The binder covers a largely helical, acidic patch on an acyl carrier protein from Streptosporangiales, where aspartates and glutamates surround a few exposed hydrophobic side chains. It is an antibody Fv, made of a heavy chain (HC) and a light chain (LC). Every structure and binding outcome described here is a computational prediction, and none comes from an experiment.

Target sequence: MSDEEIMTLVRERCASILKVDPSRVTEDARLREDLEADSLDLAELHVVLEEEWGTMPREALADVRTVGDVVARARELVAERTG

Starting design: VH: EVQLVESGGGLVQPGGSLRLSCAASGFTVSDHFMNWVRQAPGKGLEWVGEIQNELSGGTTHYAESVKGRFTISRDDSKNSLYLQMNSLKTEDTAVYYCARLLLALPGSGSVIILLDPWGQGTTVTVSS VL: DIVMTQTPLSLSVTPGQPASISCKSSQSLDPRKGLTRLNWVLQKPGQSPQRLIYEVSKLASGVPDRFSGSGSGTDFTLKISRVEAEDVGVYYCMQLLPPTTFGQGTKLEIK

The predicted pose of the binder on its target:
Amino acid sequence: MSDEEIMTLVRERCASILKVDPSRVTEDARLREDLEADSLDLAELHVVLEEEWGTMPREALADVRTVGDVVARARELVAERTG
Amino acid sequence: EVQLVESGGGLVQPGGSLRLSCAASGFTVSDHFMNWVRQAPGKGLEWVGEIQNELSGGTTHYAESVKGRFTISRDDSKNSLYLQMNSLKTEDTAVYYCARLLLALPGSGSVIILLDPWGQGTTVTVSS
Amino acid sequence: DIVMTQTPLSLSVTPGQPASISCKSSQSLDPRKGLTRLNWVLQKPGQSPQRLIYEVSKLASGVPDRFSGSGSGTDFTLKISRVEAEDVGVYYCMQLLPPTTFGQGTKLEIK
């Protein structure tokens, strides 16, 4: 799975969870400040992303602030699977 | 099977302290938002507070009526939730429930968000 | 805090007849369209509360289809198309915008 495909999937899932236009889901977008996510939205996002890539380290998401941070975590998991 | 069991209720004098426990089985407490809800005799349900999952930093929030007097914590090694109650008042007399905020995917892409399970409750009586 | 107000507080219904319970919030519960965290909970006599409806209108597992929920904004409704004896108890609306708050409850009885 390419980096571009990962970004596309993350954008689609974020937009669906947060009920925002996908064009607002940029790598620099801050989940809380820009996309207005609360802690429950982030927990929901975590559940959905686990369905895509399997078990993600839950503690590894503690410092995730932007969409780009989510994408970075996803790239690491994809690389481990394809490696 | 998922289950919550509260314990530690009892009779206590005003100004006293009591610690309630909530033992979980069938799921990992630190993966979920956990709640305390109380019910005074003959009255409705009143939310007491929450502790958020480990991913969200385990942040706690409280109803104004208990803020500063009650503390929610969890012990991951015992898979248990606690409610420390200090400076108790007669108004705190209630059955205390713990409840999990369930976040589940049913396979359709919709996320279920609801309180399930609830424990059986433990009774706290604050009386002279 | 968002105050949840239920009406009526008590309801006595002949078996087989419909029942309707209103829940009004002091603020809109629709901060983002299509994402409303409004639930209904049932407490049967002598029992702990149990799940009933989530996201305004979605039935929790095992809940009969004679139950339905509707509403948006500040106005929400729970309906039972045909009340049965097993439906007795106290019905609470609750909202999940922090801090979580409950309505006062509506006691349903069979007459």

Numbering runs sequentially along each chain and follows no antibody scheme. Binder residues are marked HC or LC, and unmarked residues belong to the target.

In the starting model, HC F33, HC L101 and HC L103 gather around target L40, while HC Q52 hydrogen-bonds to S39. HC V111 rests against E44, HC L105 against V47 and E51, and HC L55 against H46, R58, L61 and A62. Salt bridges join LC R37 to D38 and D41, and HC D31 to R58. Each trial is compared with the parent sequence, the best design up to that point.

## Trial 1: HC 103

HC L103->F, in CDR-H3, is expected to reduce affinity sharply. The leucine fits against L40 and A43, whereas the variant cannot be placed reliably on the target. A rigid aromatic ring may be too bulky for this spot, and the parent sequence keeps leucine.

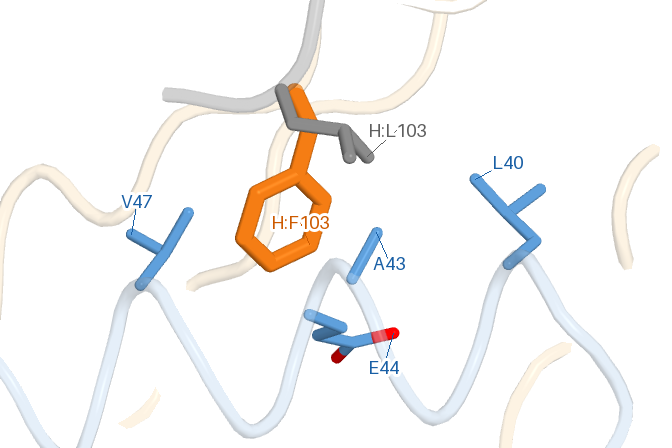
HC L103->F is laid onto the parent pose near target L40, A43, E44 and V47, with the old side chain gray, the new one orange and target residues blue. In every panel, a dashed line is a polar contact in that particular model; the description keeps to bonds found in a majority of the models.

## Trial 2: HC 53, 55 and 113

With HC N53->F/L55->N/I113->M, predicted affinity decreases greatly. In the parent sequence, HC L55 of CDR-H2 lies against H46, R58, L61 and A62, while HC N53 only grazes A43 and HC I113 grazes L40 and E44. The variant has no dependable binding geometry. Replacing a well-packed leucine with a polar amide is a plausible cost, but the three effects cannot be separated. None of the mutations is kept.

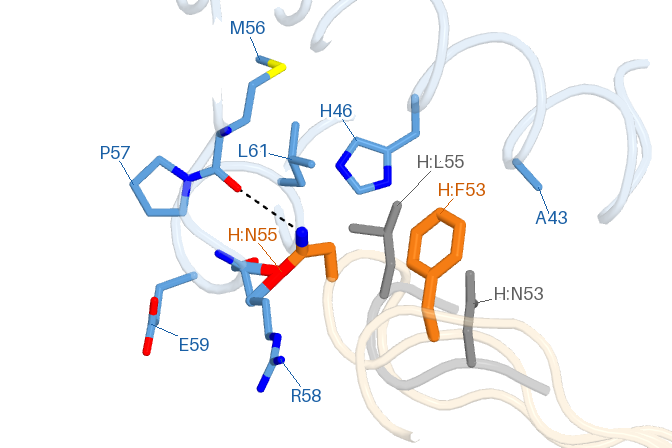
HC L55->N/N53->F is shown with target residues including A43, H46, R58 and L61.

## Trial 3: HC 52 and 111, LC 37

HC Q52->Y/HC V111->N/LC R37->A scores far below the parent sequence and is dropped. The original residues supply, respectively, the hydrogen bond to S39, packing against E44, and salt bridges to D38 and D41. Alanine cannot pair with those acids, and tyrosine may not fit where glutamine does. Without a trustworthy model of the variant complex, the cause remains uncertain.

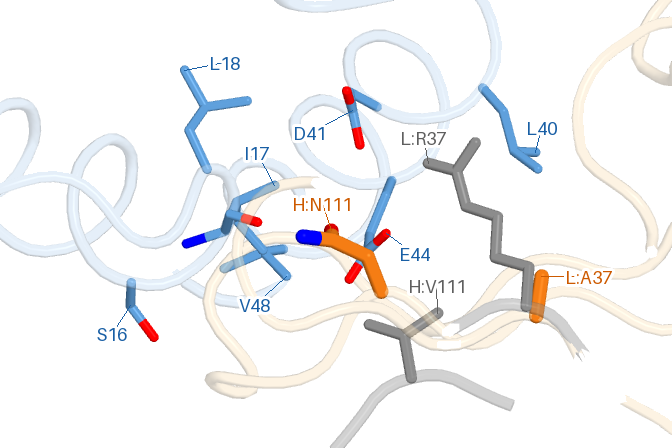
LC R37->A/HC V111->N is overlaid on the parent pose near target residues including L40, D41, E44 and V48.

## Trial 4: HC 111 and 113, LC 34

Predicted binding is essentially unchanged by HC V111->T/HC I113->L/LC G34->Q. Threonine, similar in shape to valine, stays against E44 and adds a hydrogen bond to it. HC L113 settles onto L40, and LC Q34 reaches K19 where glycine has no stable contact. Elsewhere, LC R32 gains a salt bridge to E36, and HC L103 trades L40 for E44. The added contacts bring no net predicted benefit, so the parent sequence stands.

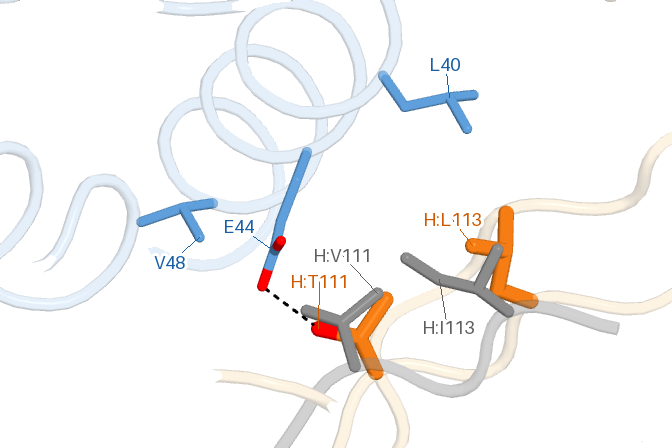
HC V111->T/I113->L appears beside target L40, E44 and V48.

## Trial 5: LC 32

LC R32->G, in CDR-L1, reduces predicted binding and is not retained. Arginine only brushes L18 and K19, and glycine brushes K19 alone. Its neighbours actually gain contacts: LC K33 meets E36, and the LC G34 backbone hydrogen-bonds to L18 and K19. These changes do not explain the decline. Lost positive charge near an acidic surface, or a more flexible loop, could be responsible.

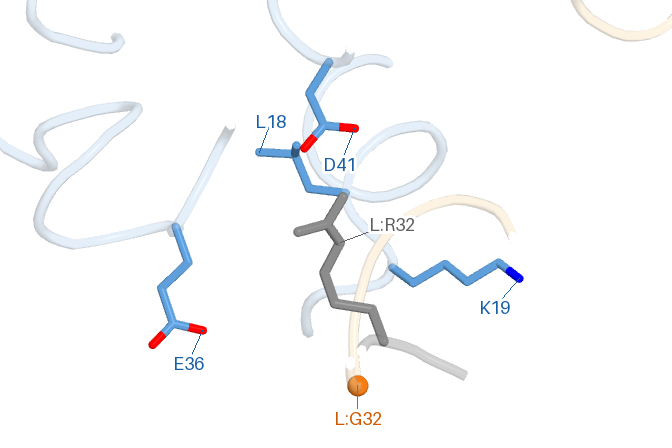
LC R32->G is shown with target L18, K19, E36 and D41.

## Trial 6: HC 56, LC 34 and 37

Predicted affinity decreases with HC S56->E/LC G34->L/LC R37->H, and the parent sequence stays. Of the original residues, only LC R37 is firmly engaged, bridging D38 and D41 and lying against L40. The variant finds no reliable placement. Histidine is shorter than arginine and mostly neutral, and the glutamate adds negative charge near S39, so either could suit this acidic area poorly.

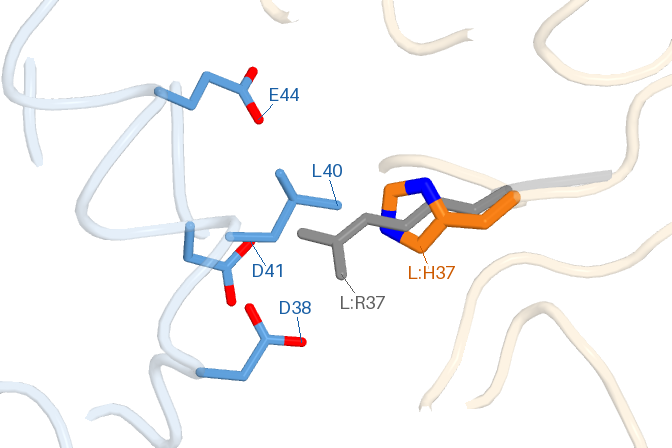
LC R37->H is laid onto the parent pose beside target D38, L40, D41 and E44.

## Trial 7: LC 36

LC T36->K is expected to enhance affinity substantially. Threonine at this CDR-L1 position makes no lasting contact, but lysine forms a salt bridge with E44 and a hydrogen bond to the backbone of I17. HC E54 also comes to rest against R58. The longer side chain probably succeeds by delivering a positive charge to both a carboxylate and a backbone carbonyl. As the only mutation, it earns the credit, and the variant becomes the parent sequence.

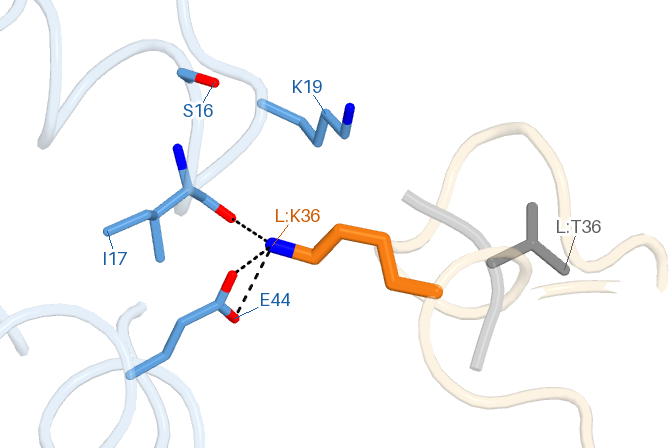
LC T36->K is shown with target S16, I17, K19 and E44, with the old binder laid onto the new pose.

## Trial 8: HC 57, 105 and 106

Predicted binding is improved by HC G57->D/L105->A/P106->S, and all three mutations are carried forward. Alanine preserves the leucine's contact with E51, while the other two positions have no persistent contact before or after. The gains lie elsewhere: HC L103 and HC I113 now press against E44, and LC R37 forms a salt bridge to it. A smaller side chain and the removal of proline may let CDR-H3 settle differently, although no mutation is isolated here.

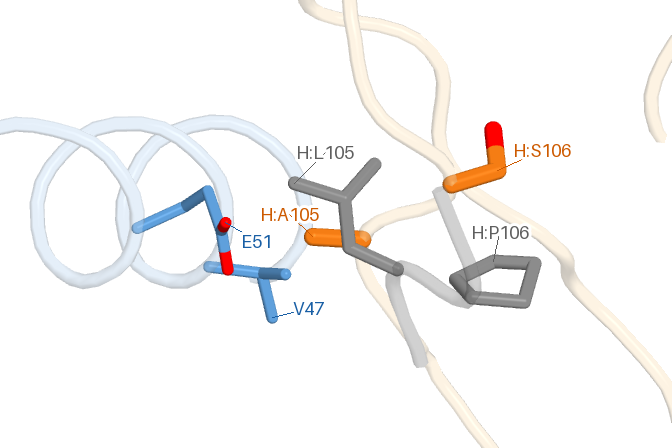
HC L105->A/P106->S appears with target V47 and E51.

## Trial 9: HC 53

HC N53->D scores about level with the parent sequence and is not adopted. Both side chains only skim A43. This CDR-H2 position seems peripheral enough to accept a negative charge in a side chain of the same size.

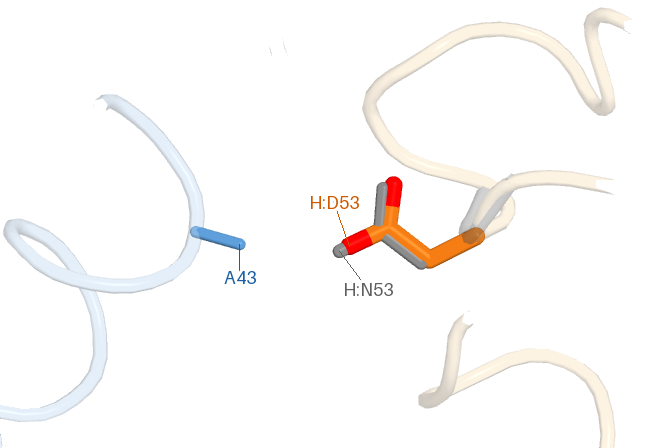
HC N53->D is shown next to target A43.

## Trial 10: HC 101

HC L101->I leaves predicted affinity about the same. Leucine sits against L40, whereas isoleucine, which branches nearer the backbone, hardly reaches it. HC L55 also loses its contact with R58. The interface appears to tolerate this loosening, but the parent sequence keeps leucine.

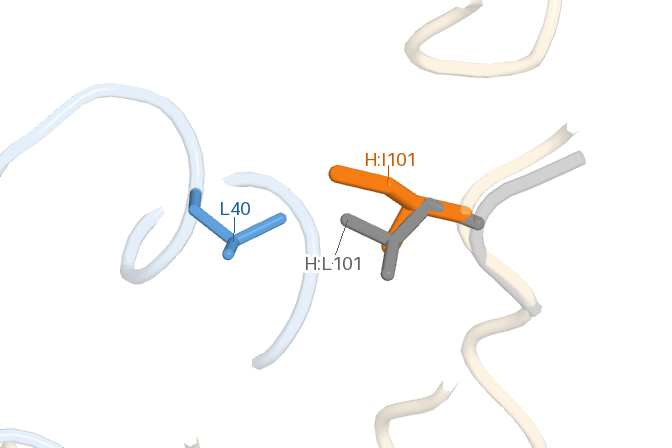
HC L101->I is shown next to target L40.

## Trial 11: HC 52, LC 33 and 36

HC Q52->E/LC K33->R/LC K36->R has little effect on predicted binding and is set aside. Glutamate maintains the hydrogen bond to S39. In the current parent sequence, LC K33 lies against L18 and K19, bridges to D41 and hydrogen-bonds to the E36 backbone. Arginine does likewise and adds a bond to the L18 backbone. LC R36 retains the links to I17 and E44 and packs against I17, but it also approaches the like-charged K19, which may offset any gain.

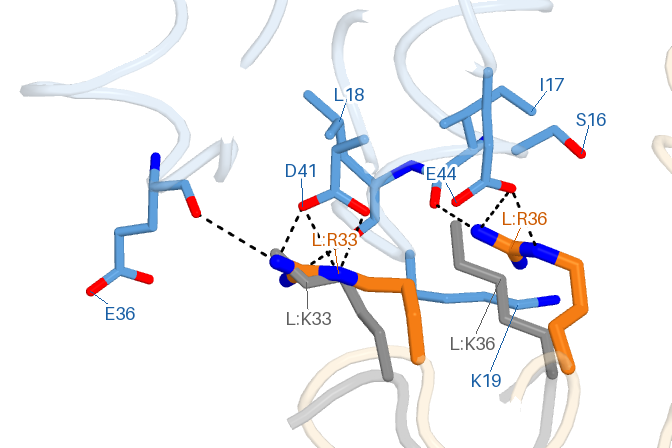
LC K33->R/K36->R appears with target residues including I17, L18, K19, E36, D41 and E44.

## Trial 12: LC 37

With LC R37->K, predicted binding is effectively unchanged. Lysine holds the L40 contact and the E44 salt bridge but gives up the bridges to D38 and D41, and HC L101 slips off L40. Those two bridges therefore seem dispensable in this background, at least while a positive charge remains. Arginine stays in the parent sequence.

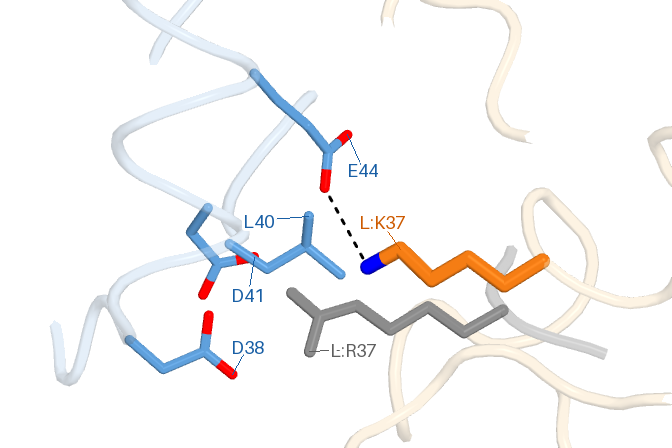
LC R37->K is shown with target D38, L40, D41 and E44.

## Trial 13: HC 105

HC A105->R is expected to reduce affinity, so alanine is retained. Arginine keeps the contact with E51 and adds a salt bridge to it, but HC L55 loses R58 and LC R37 loses its bridge to E44. Fitting a long side chain here may shift the binder enough to cost more than the new charge pair returns.

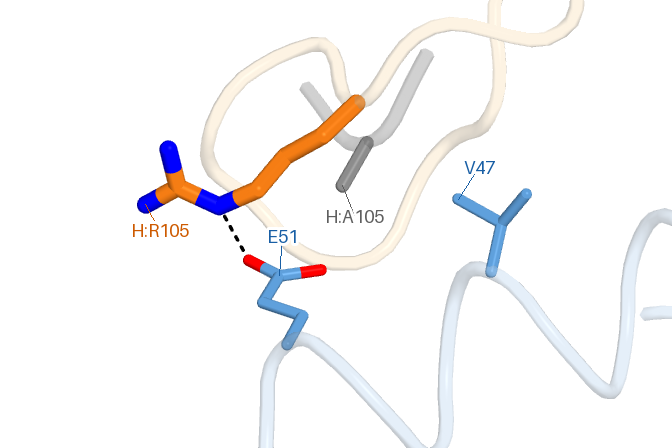
HC A105->R appears beside target V47 and E51.

## Trial 14: HC 52 and 57, LC 36

Predicted affinity holds steady with HC Q52->E/HC D57->G/LC K36->R, and the parent sequence is kept. The bonds to S39, I17 and E44 survive, LC R36 adds packing against I17, and HC L103 loses touch with E44. Neither residue at HC 57 engages the target steadily. Restoring glycine without penalty suggests that the aspartate contributes little in trial 8, though the accompanying mutations could mask an effect.

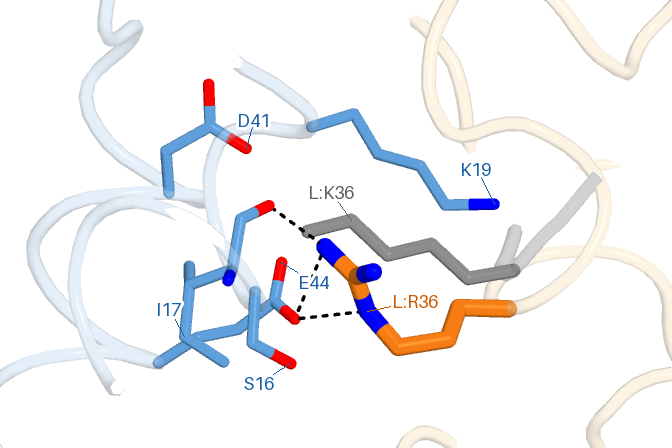
LC K36->R is shown with target S16, I17, K19, D41 and E44.

## Trial 15: LC 33

On its own, LC K33->R scores on a par with the parent sequence and is not carried forward. Both residues lie against L18 and K19, hydrogen-bond to the E36 backbone and pair with D41. Either long, positive side chain appears able to fill this role.

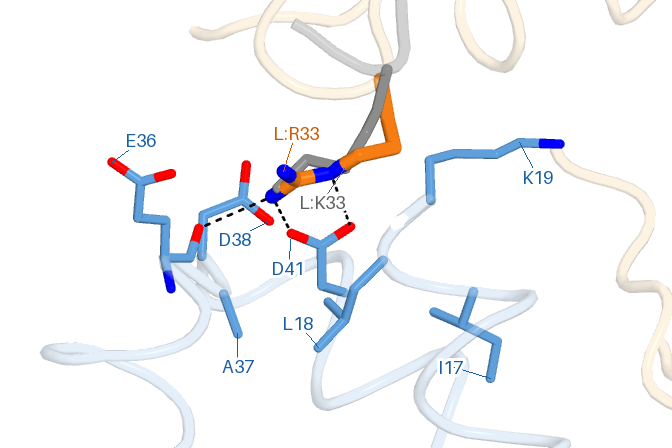
LC K33->R appears with target residues including L18, K19, E36 and D41.

## The best design

The best design comes from trial 8 and combines LC T36->K with HC G57->D/L105->A/P106->S. Its predicted binding is greatly improved over the start, and its modelled interface carries moderate confidence.

Final design: VH: EVQLVESGGGLVQPGGSLRLSCAASGFTVSDHFMNWVRQAPGKGLEWVGEIQNELSDGTTHYAESVKGRFTISRDDSKNSLYLQMNSLKTEDTAVYYCARLLLAASGSGSVIILLDPWGQGTTVTVSS VL: DIVMTQTPLSLSVTPGQPASISCKSSQSLDPRKGLKRLNWVLQKPGQSPQRLIYEVSKLASGVPDRFSGSGSGTDFTLKISRVEAEDVGVYYCMQLLPPTTFGQGTKLEIK

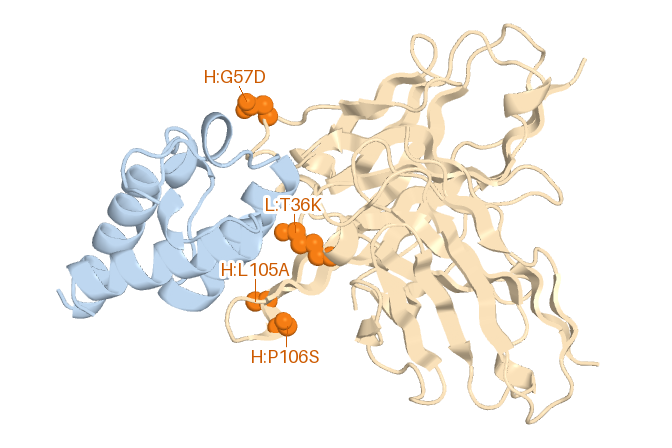
The whole final complex is shown with the target pale blue, the binder pale orange and the side chains that differ from the start as orange spheres.

## What this target wants

The predictions favor long, positive side chains on CDR-L1, facing D41 and E44. The clearest case is LC 36, where lysine reaches both E44 and the I17 backbone. Lysine and arginine appear roughly interchangeable at LC 33, LC 36 and LC 37, and arginine is preferred to glycine at LC 32.

Beside these charges, the models favor hydrophobic cover over L40, A43 and E44, supplied by HC F33 and aliphatic residues at HC 101, 103, 111 and 113. Glutamine or glutamate at HC 52 serves S39, and HC L55 covers R58 and L61. At HC 105, alanine fares better than arginine despite the nearby E51.

The mutations to avoid are phenylalanine at HC 103, arginine at HC 105 and glycine at LC 32. Removing the charge at LC 37 or making HC 55 polar also looks risky, although that evidence comes only from combined mutations. An added hydrogen bond or salt bridge does not ensure higher predicted affinity, so each needs weighing against what shifts elsewhere in the interface.